Designing a minibinder against a Bifidobacteriaceae ferredoxin

How does a small protein grip a surface where charged groups lie beside aromatic rings? Charges are comfortable in water and costly to bury without a partner, while rings tend to favor being covered. The site on this ferredoxin from Bifidobacteriaceae has both: acidic residues along a helix, aromatic and basic residues on strands, and loops that mix acidic, polar and aromatic side chains.

The target sequence is: MARIEKTFDDRDWFMIECDDPNCEQRFDDSQWYADEDDLLTDAKDEGWQILYKDEHPELERDMHYCPAHRLPECTTCTNIMIDPVGWKDGQCPECIKEEIPNERS

The starting binder, a helical protein of 89 residues, is: LSAVEKLALLLSEISPGYSAGTARRLAGRARPNIEKGVSVEDAFNEVVLTLLANMDEKQRRIVKRNYPIIRREVVSILKEVRAEVKAHQ

A model of the two together, with the target as the first chain:
């Protein structure tokens, strides 16, 4: 749904919409792009967050968030909070674990 | 005005539904494409096709009726973009 397609002049055209459930923002006033890579590059340059399933296997599909709805990032490692379980004070569970010295005691 | 800024103004005149930001973004794509070696003819075709893809049928008919004038004016500006690119290499 967040990646939208149409056919015009025997070519595919692309648009993205914010994946936040309370948002209907479309990049660039709903401008159709002929090249998806150009679309995503321009969107990132304007502050959109693009999350690829290939880089984030917990996702069921690629996700796109407008600048107002970017998912938070870990303050230590910049990991993205896709699942908030285990996160504390803006840190991911991995970074919380590394800050606790001598867990073997 | 730079050639890209002239192009953005012309695109806004051709497509009154375009915001100033959208017109600038579309026009701005022409410079990196020409730097990569895209011909003026191919750059023109991409600009016009993008405009048409974002228009309703009524506006498309207006563009098609005025195609020779639009082609002449857009191509002229794209040649200016190409000249600016060559001057800065």

All structures here are computed rather than measured, as is every verdict on whether a mutation strengthens binding, weakens it or leaves it alone. Each candidate is made from the best design so far, called the reference, and compared with it. The starting binder is the first reference.

What happens with R25->H, in the binder's second helix? The modelled interface deteriorates sharply. Arginine forms salt bridges with target D28 and E46 and lies against F27 and D42, whereas the histidine candidate cannot be placed reliably on the target. Histidine is shorter and mostly neutral, so it probably supplies neither the reach nor the charge for these acids.

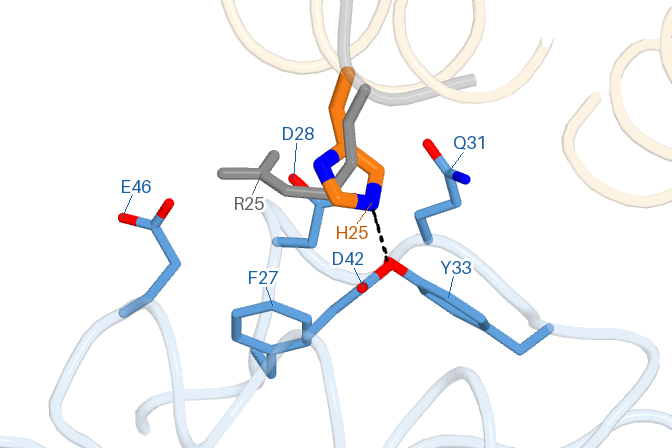
Binder R25->H, with the old side chain in gray, the new one in orange, and target residues including F27, D28, D42 and E46 in blue. Here and below, any dashes link polar atoms that lie close in one sampled model; the discussion ignores those that don't recur across predictions.

How does L52->R, in the binder's third helix, fare? This candidate is a far poorer predicted binder. Leucine rests against target F8, and with arginine no dependable binding arrangement emerges. A charged group is plausibly a poor substitute for hydrocarbon beside that ring.

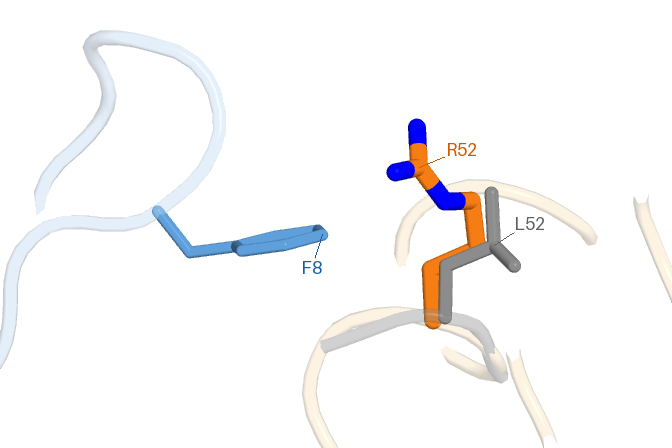
Binder L52->R beside target F8, overlaid on the reference's pose.

What does N54->Q do in the same helix? The result is expected to be a much weaker binder. Asparagine sits against target W32 and hydrogen bonds to its backbone, but with glutamine the binder's placement is uncertain. Glutamine carries the same amide one carbon farther out, which suggests that the distance to that backbone matters.

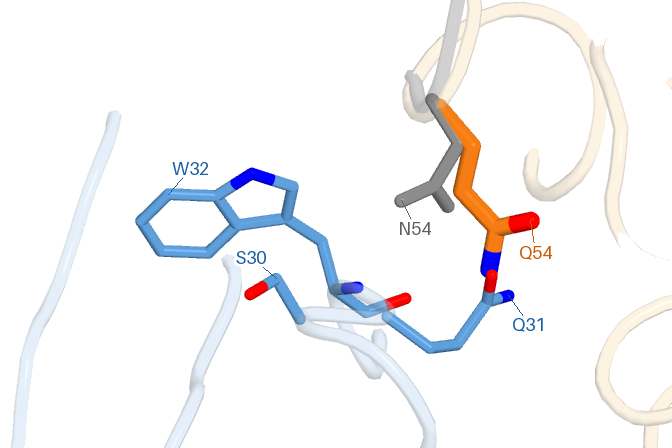
Binder N54->Q, overlaid on the reference's pose, with target S30, Q31 and W32.

How does the binder respond to R25->Y? It becomes far inferior by the score. No well-defined complex replaces the one in which arginine bridges target D28 and E46. Tyrosine offers bulk and a hydrogen-bonding hydroxyl, but these apparently cannot stand in for a positive charge.

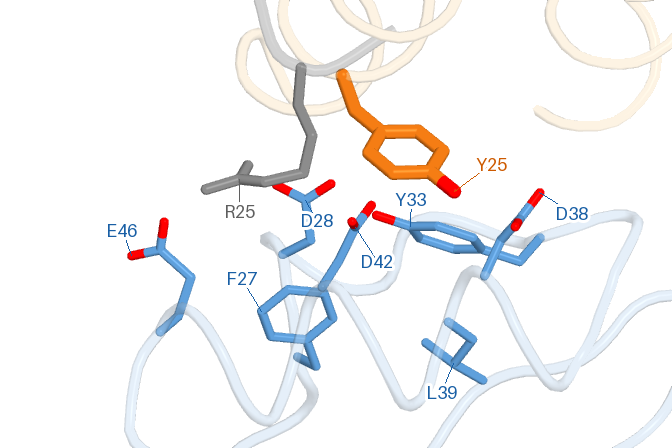
Binder R25->Y in the reference's pose, among target residues including F27, D28, Y33, D42 and E46.

What follows from N33->W, in the binder's second helix? The modelled interface improves, and this candidate becomes the reference. Neither the asparagine nor the tryptophan touches the target consistently in this comparison, so the contacts do not explain the gain. An effect on the binder's own helix is possible, since asparagine is a relatively poor helix former.

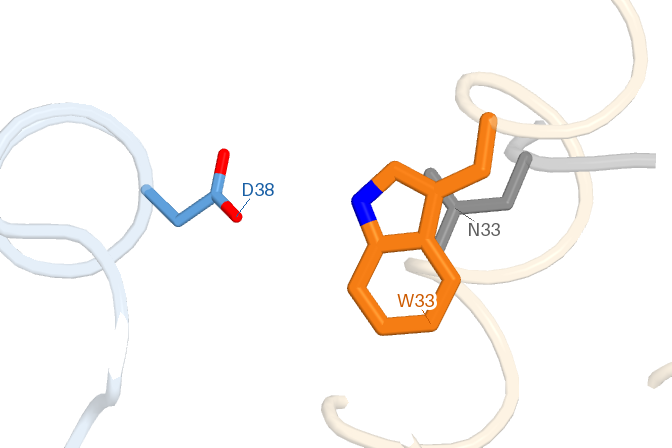
Binder N33->W, shown with target D38.

With binder W33 carried forward, what is the effect of L49->E in the third helix? The candidate is a much poorer predicted binder. Leucine nestles among target F8, D9, R11 and W13, while the glutamate version finds no convincing fit. Target R11 might seem a partner for an acid, but burying a carboxylate between aromatic rings and near D9 probably costs more than that pairing could repay.

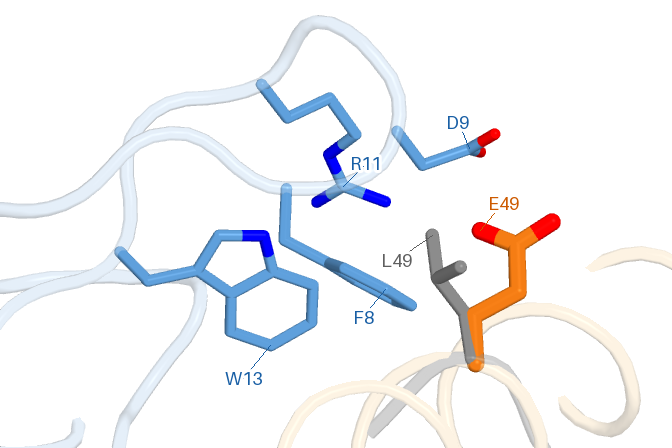
Binder L49->E, superimposed on the reference's pose, with target F8, D9, R11 and W13.

Where does the binder mutation R25->D rank? It falls far below the reference by the score. In the reference, arginine pairs with target D28 and E46 and leans on D42; with aspartate, the complex is poorly defined. A short, negative side chain would both forfeit the salt bridges and face likely repulsion from those acids.

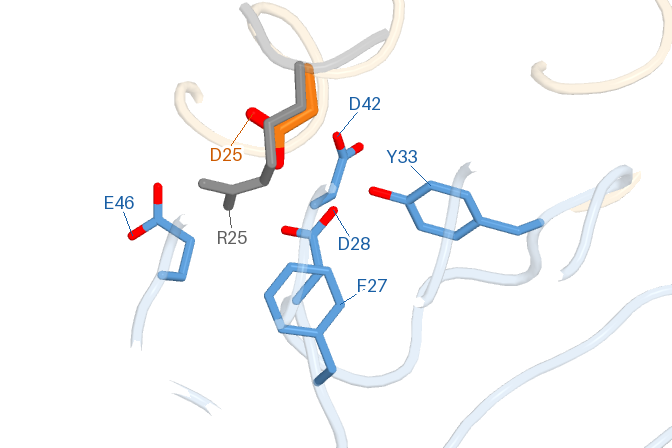
Binder R25->D, set in the reference's pose, with target F27, D28, Y33, D42 and E46.

What comes of T22->F, in the binder's second helix? This candidate is expected to be a weaker binder. Threonine hydrogen bonds to target D28 and touches both D28 and Q31. Phenylalanine keeps only the contact with Q31, and binder Y18 also loses its hydrogen bond to that residue. The ring has no hydroxyl to offer, and its bulk may disturb the neighboring polar contacts.

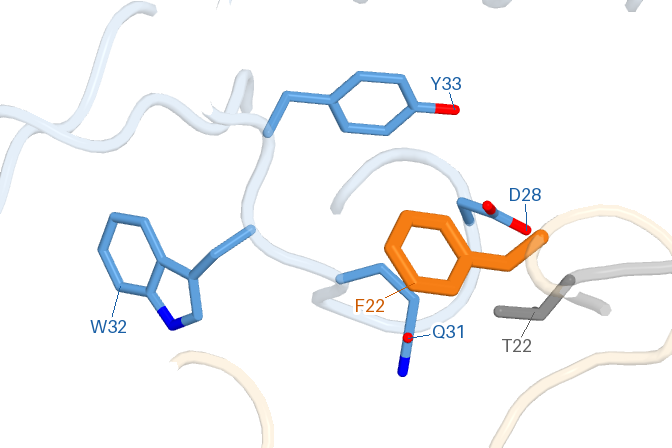
Binder T22->F with target D28, Q31, W32 and Y33.

What if the binder instead carries N54->R? The modelled interface deteriorates greatly. In this reference, asparagine fits against target Q31 and W32, hydrogen bonding to Q31 and to the W32 backbone. The arginine candidate has no trustworthy position on the target. Arginine can donate hydrogen bonds too, but like glutamine it is probably too long to make these ones.

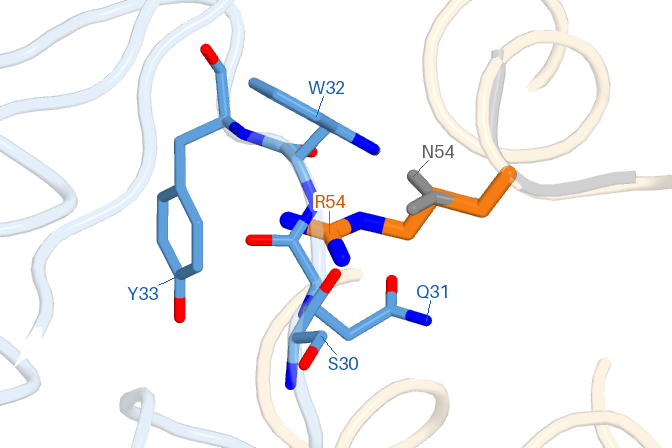
Binder N54->R, overlaid on the reference's pose, beside target S30, Q31, W32 and Y33.

How does binder L52->K compare with the reference? It is a poorer predicted binder. Lysine still lies against target F8 as leucine does, presumably through its hydrocarbon stem, but binder Y18 no longer rests on target Q31. The setback is milder than the one with arginine, and together they suggest that this position prefers a nonpolar side chain to a positive one.

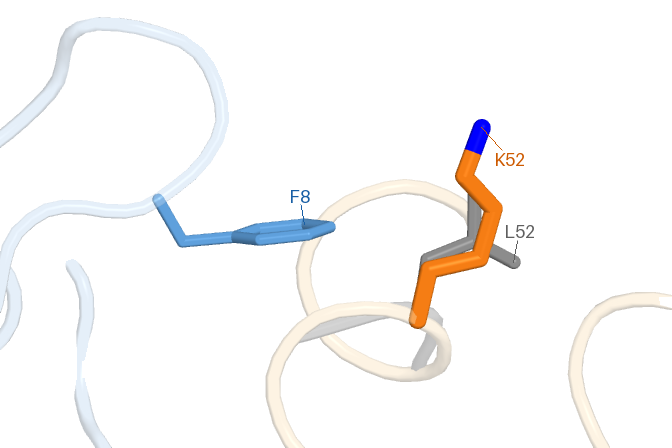
Binder L52->K next to target F8.

What is the outcome of R25->E in the binder? A much weaker binder is expected. Arginine's salt bridges to target D28 and E46 give way to a complex that cannot be modelled with any assurance. Glutamate reaches farther than aspartate, but it would bring the same negative charge toward an acidic surface.

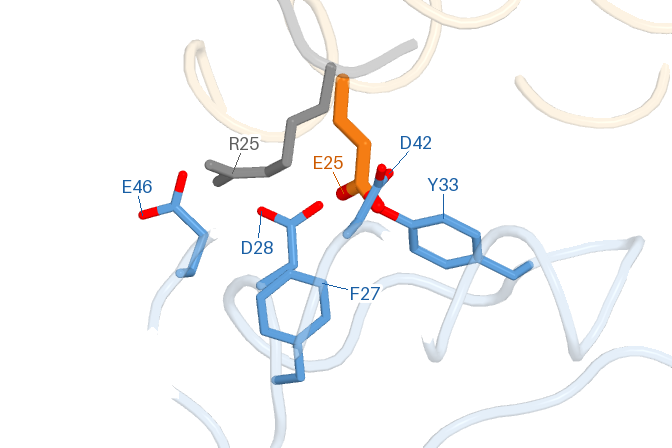
Binder R25->E, placed in the reference's pose, with target F27, D28, Y33, D42 and E46.

And what of R25->V at that position? This candidate is far inferior by the score. It has no settled placement, whereas arginine engages target D28, D42 and E46. Valine introduces no charge repulsion, so the loss of what arginine provides seems enough to account for the damage.

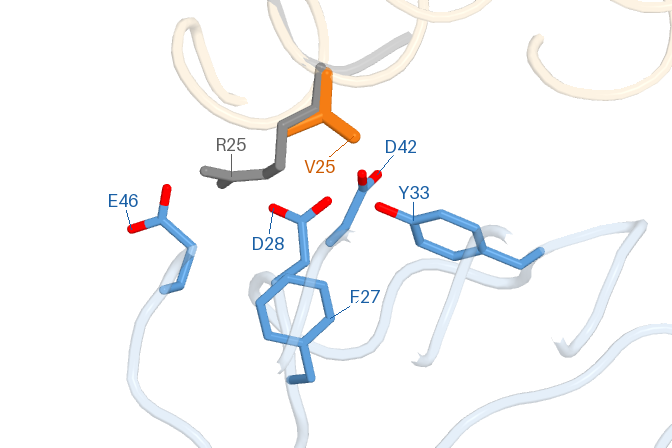
Binder R25->V, superimposed on the reference's pose, with target F27, D28, Y33, D42 and E46.

What does V38->M, in a binder loop, bring? It gives a better predicted binder, and the new reference carries both W33 and M38. Neither valine nor methionine makes a lasting contact with the target. Elsewhere, binder R25 now lies against target D28 as well as forming a salt bridge with it. Any link between that shift and the loop is indirect, and the cause of the gain remains unclear.

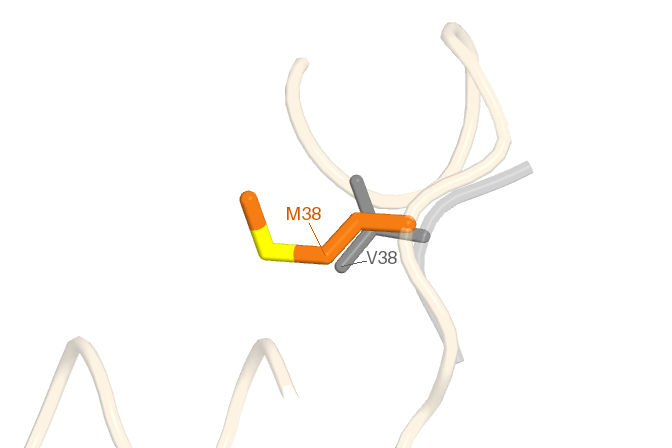
Binder V38->M, with no target residue near enough to be drawn.

How does R25->F perform in this binder? The modelled interface deteriorates severely. Arginine contacts target D28 and D42 and pairs its charge with D28 and E46, while phenylalanine leaves the binding arrangement in doubt. As with tyrosine, a large neutral ring appears ill suited to a cluster of carboxylates.

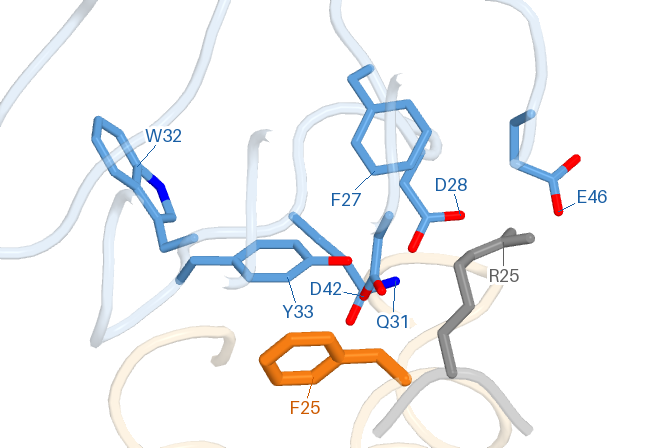
Binder R25->F among target residues including F27, D28, Y33, D42 and E46.

What happens with R29->D, one turn farther along the binder's second helix? The candidate is expected to be a far weaker binder. R29 forms a salt bridge with target D42 and lies along target Y33 and D38, and no reliable complex is found once it becomes aspartate. Reversing the charge probably turns attraction to the target's acidic helix into repulsion.

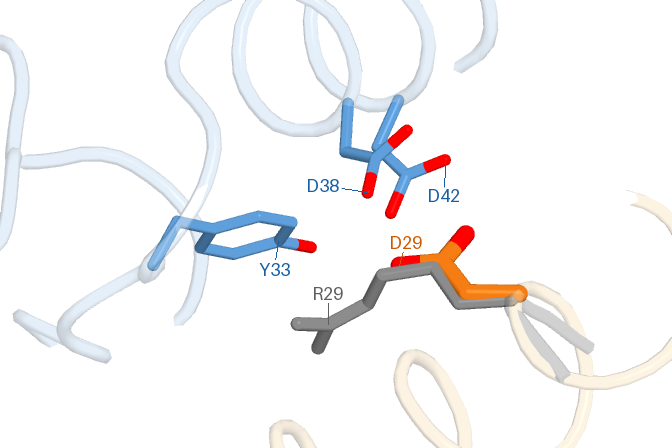
Binder R29->D, overlaid on the reference's pose, with target Y33, D38 and D42.

Where does R25->N leave the binder? It is a much poorer predicted binder. Arginine's pairing with target D28 and E46 is gone, and no clear alternative fit appears. Asparagine can donate hydrogen bonds to acids, but it is short and neutral, so polarity alone does not seem to suffice.

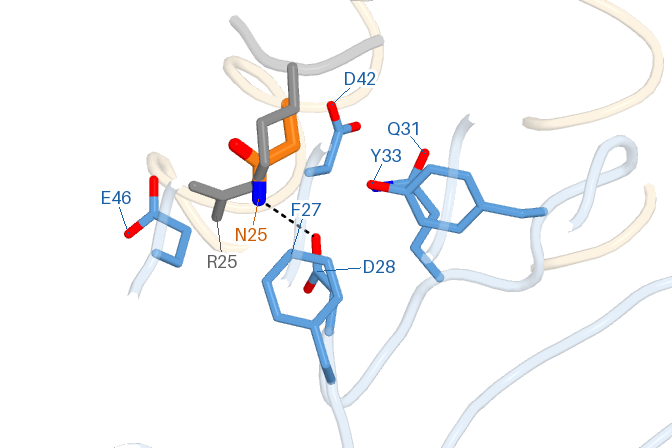
Binder R25->N with target F27, D28, Q31, Y33, D42 and E46.

What results from P32->R, in the binder's second helix? The modelled interface improves greatly, and R32 joins W33 and M38 in the reference. Proline has no persistent contact with the target, whereas arginine forms salt bridges with target D38 and D42. Binder R24 also gains a salt bridge to target E46, and binder R29 a hydrogen bond to target Y33, although binder T22 sits less snugly against target D28. The added charge plausibly suits the acidic helix. Removing proline, which lacks a backbone hydrogen bond donor, may also steady the binder's helix, and this mutation cannot separate the two effects.

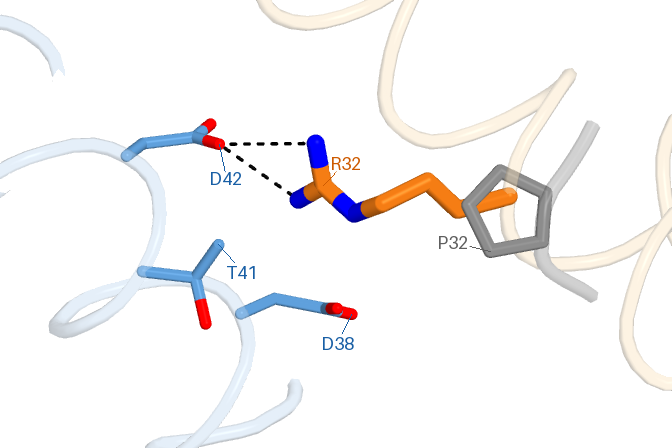
Binder P32->R with target D38, T41 and D42.

What is the effect of E46->S, in the binder's own third helix? The candidate is about equal by the score, and the reference keeps its glutamate. That glutamate forms a salt bridge with target R11, while serine makes no regular contact. The bridge seems to contribute little overall, perhaps because water satisfies these charges nearly as well as they satisfy each other.

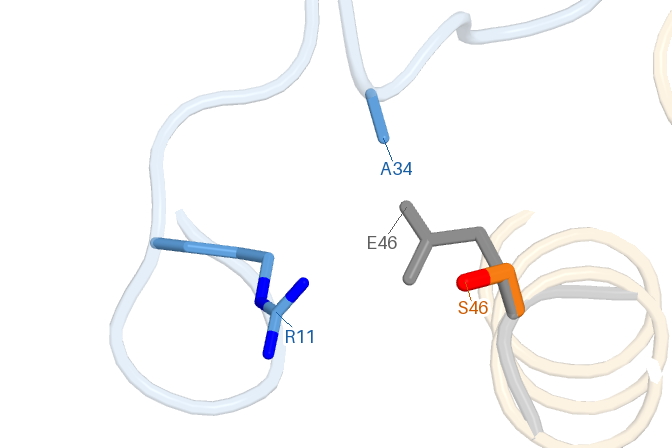
Binder E46->S with target R11 and A34.

How does the binder fare with N54->V? It is expected to be a much weaker binder. Valine still touches target Q31, but loses asparagine's hydrogen bonds to Q31 and the W32 backbone, along with its close fit against W32. Other contacts shift too: binder T22 meets target S30, binder T50 meets target Q31, binder R25 lies less closely against target D28 and E46, and binder R60 is no longer near the like charge of target K6. Taken with glutamine and arginine, valine suggests that this position needs a hydrogen-bonding group at just the length asparagine provides.

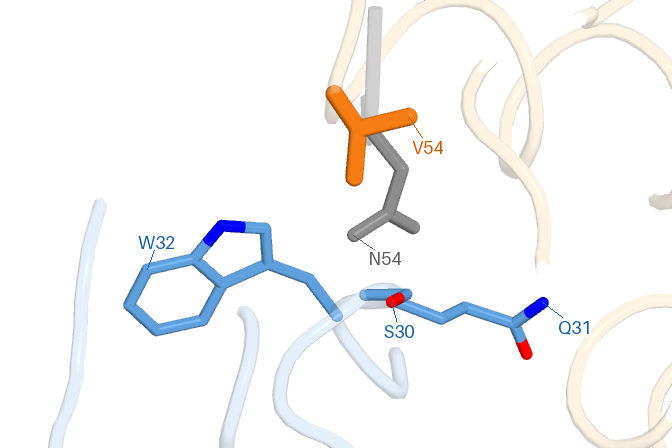
Binder N54->V with target S30, Q31 and W32.

The best design of the series combines P32->R, N33->W and V38->M. It is a far better predicted binder than the starting design, and its interface is modelled with confidence. Its sequence is: LSAVEKLALLLSEISPGYSAGTARRLAGRARRWIEKGMSVEDAFNEVVLTLLANMDEKQRRIVKRNYPIIRREVVSILKEVRAEVKAHQ

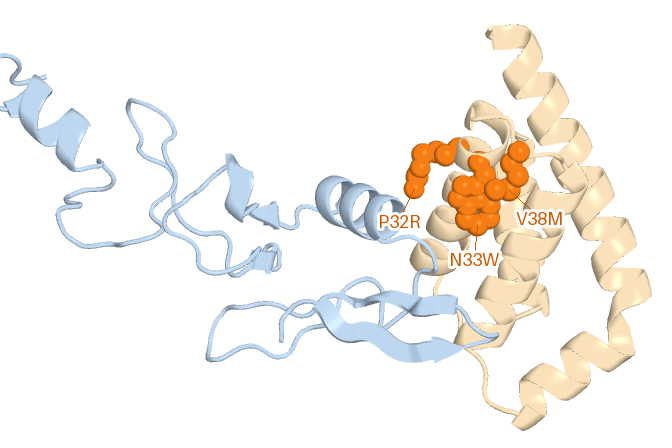
The whole final complex, with the target in pale blue, the binder in pale orange, and the side chains that differ from the start as orange spheres.

What, then, does this target want from a binder? The predictions favor long, positive side chains on the second helix, facing the target's acids. Binder R25 pairs with target D28 and E46, binder R29 with target D42, binder R32 with target D38 and D42, and binder R24 with target E46. Every replacement tried for R25 is heavily disfavored, whether aromatic, acidic, polar or aliphatic, although lysine is untested. An acid at binder position 29 is also to be avoided, and arginine is much preferred to proline at 32.

Over the target's strands, the predictions favor nonpolar cover for F8 and W13, supplied by binder L49 and L52 with T50 and A53 alongside. The charged replacements tried at 49 and 52 all do worse. At the target loop running from D28 to W32, they favor compact hydrogen-bonding residues: threonine over phenylalanine at binder position 22, and asparagine over longer or nonpolar side chains at 54, with binder Y18 also bonding to target Q31.

The salt bridge from binder E46 to target R11 appears dispensable. Binder W33 and M38 are both favored for reasons the contacts leave open: W33 hydrogen bonds to target D38 in the final complex, but its benefit appears before that bond does.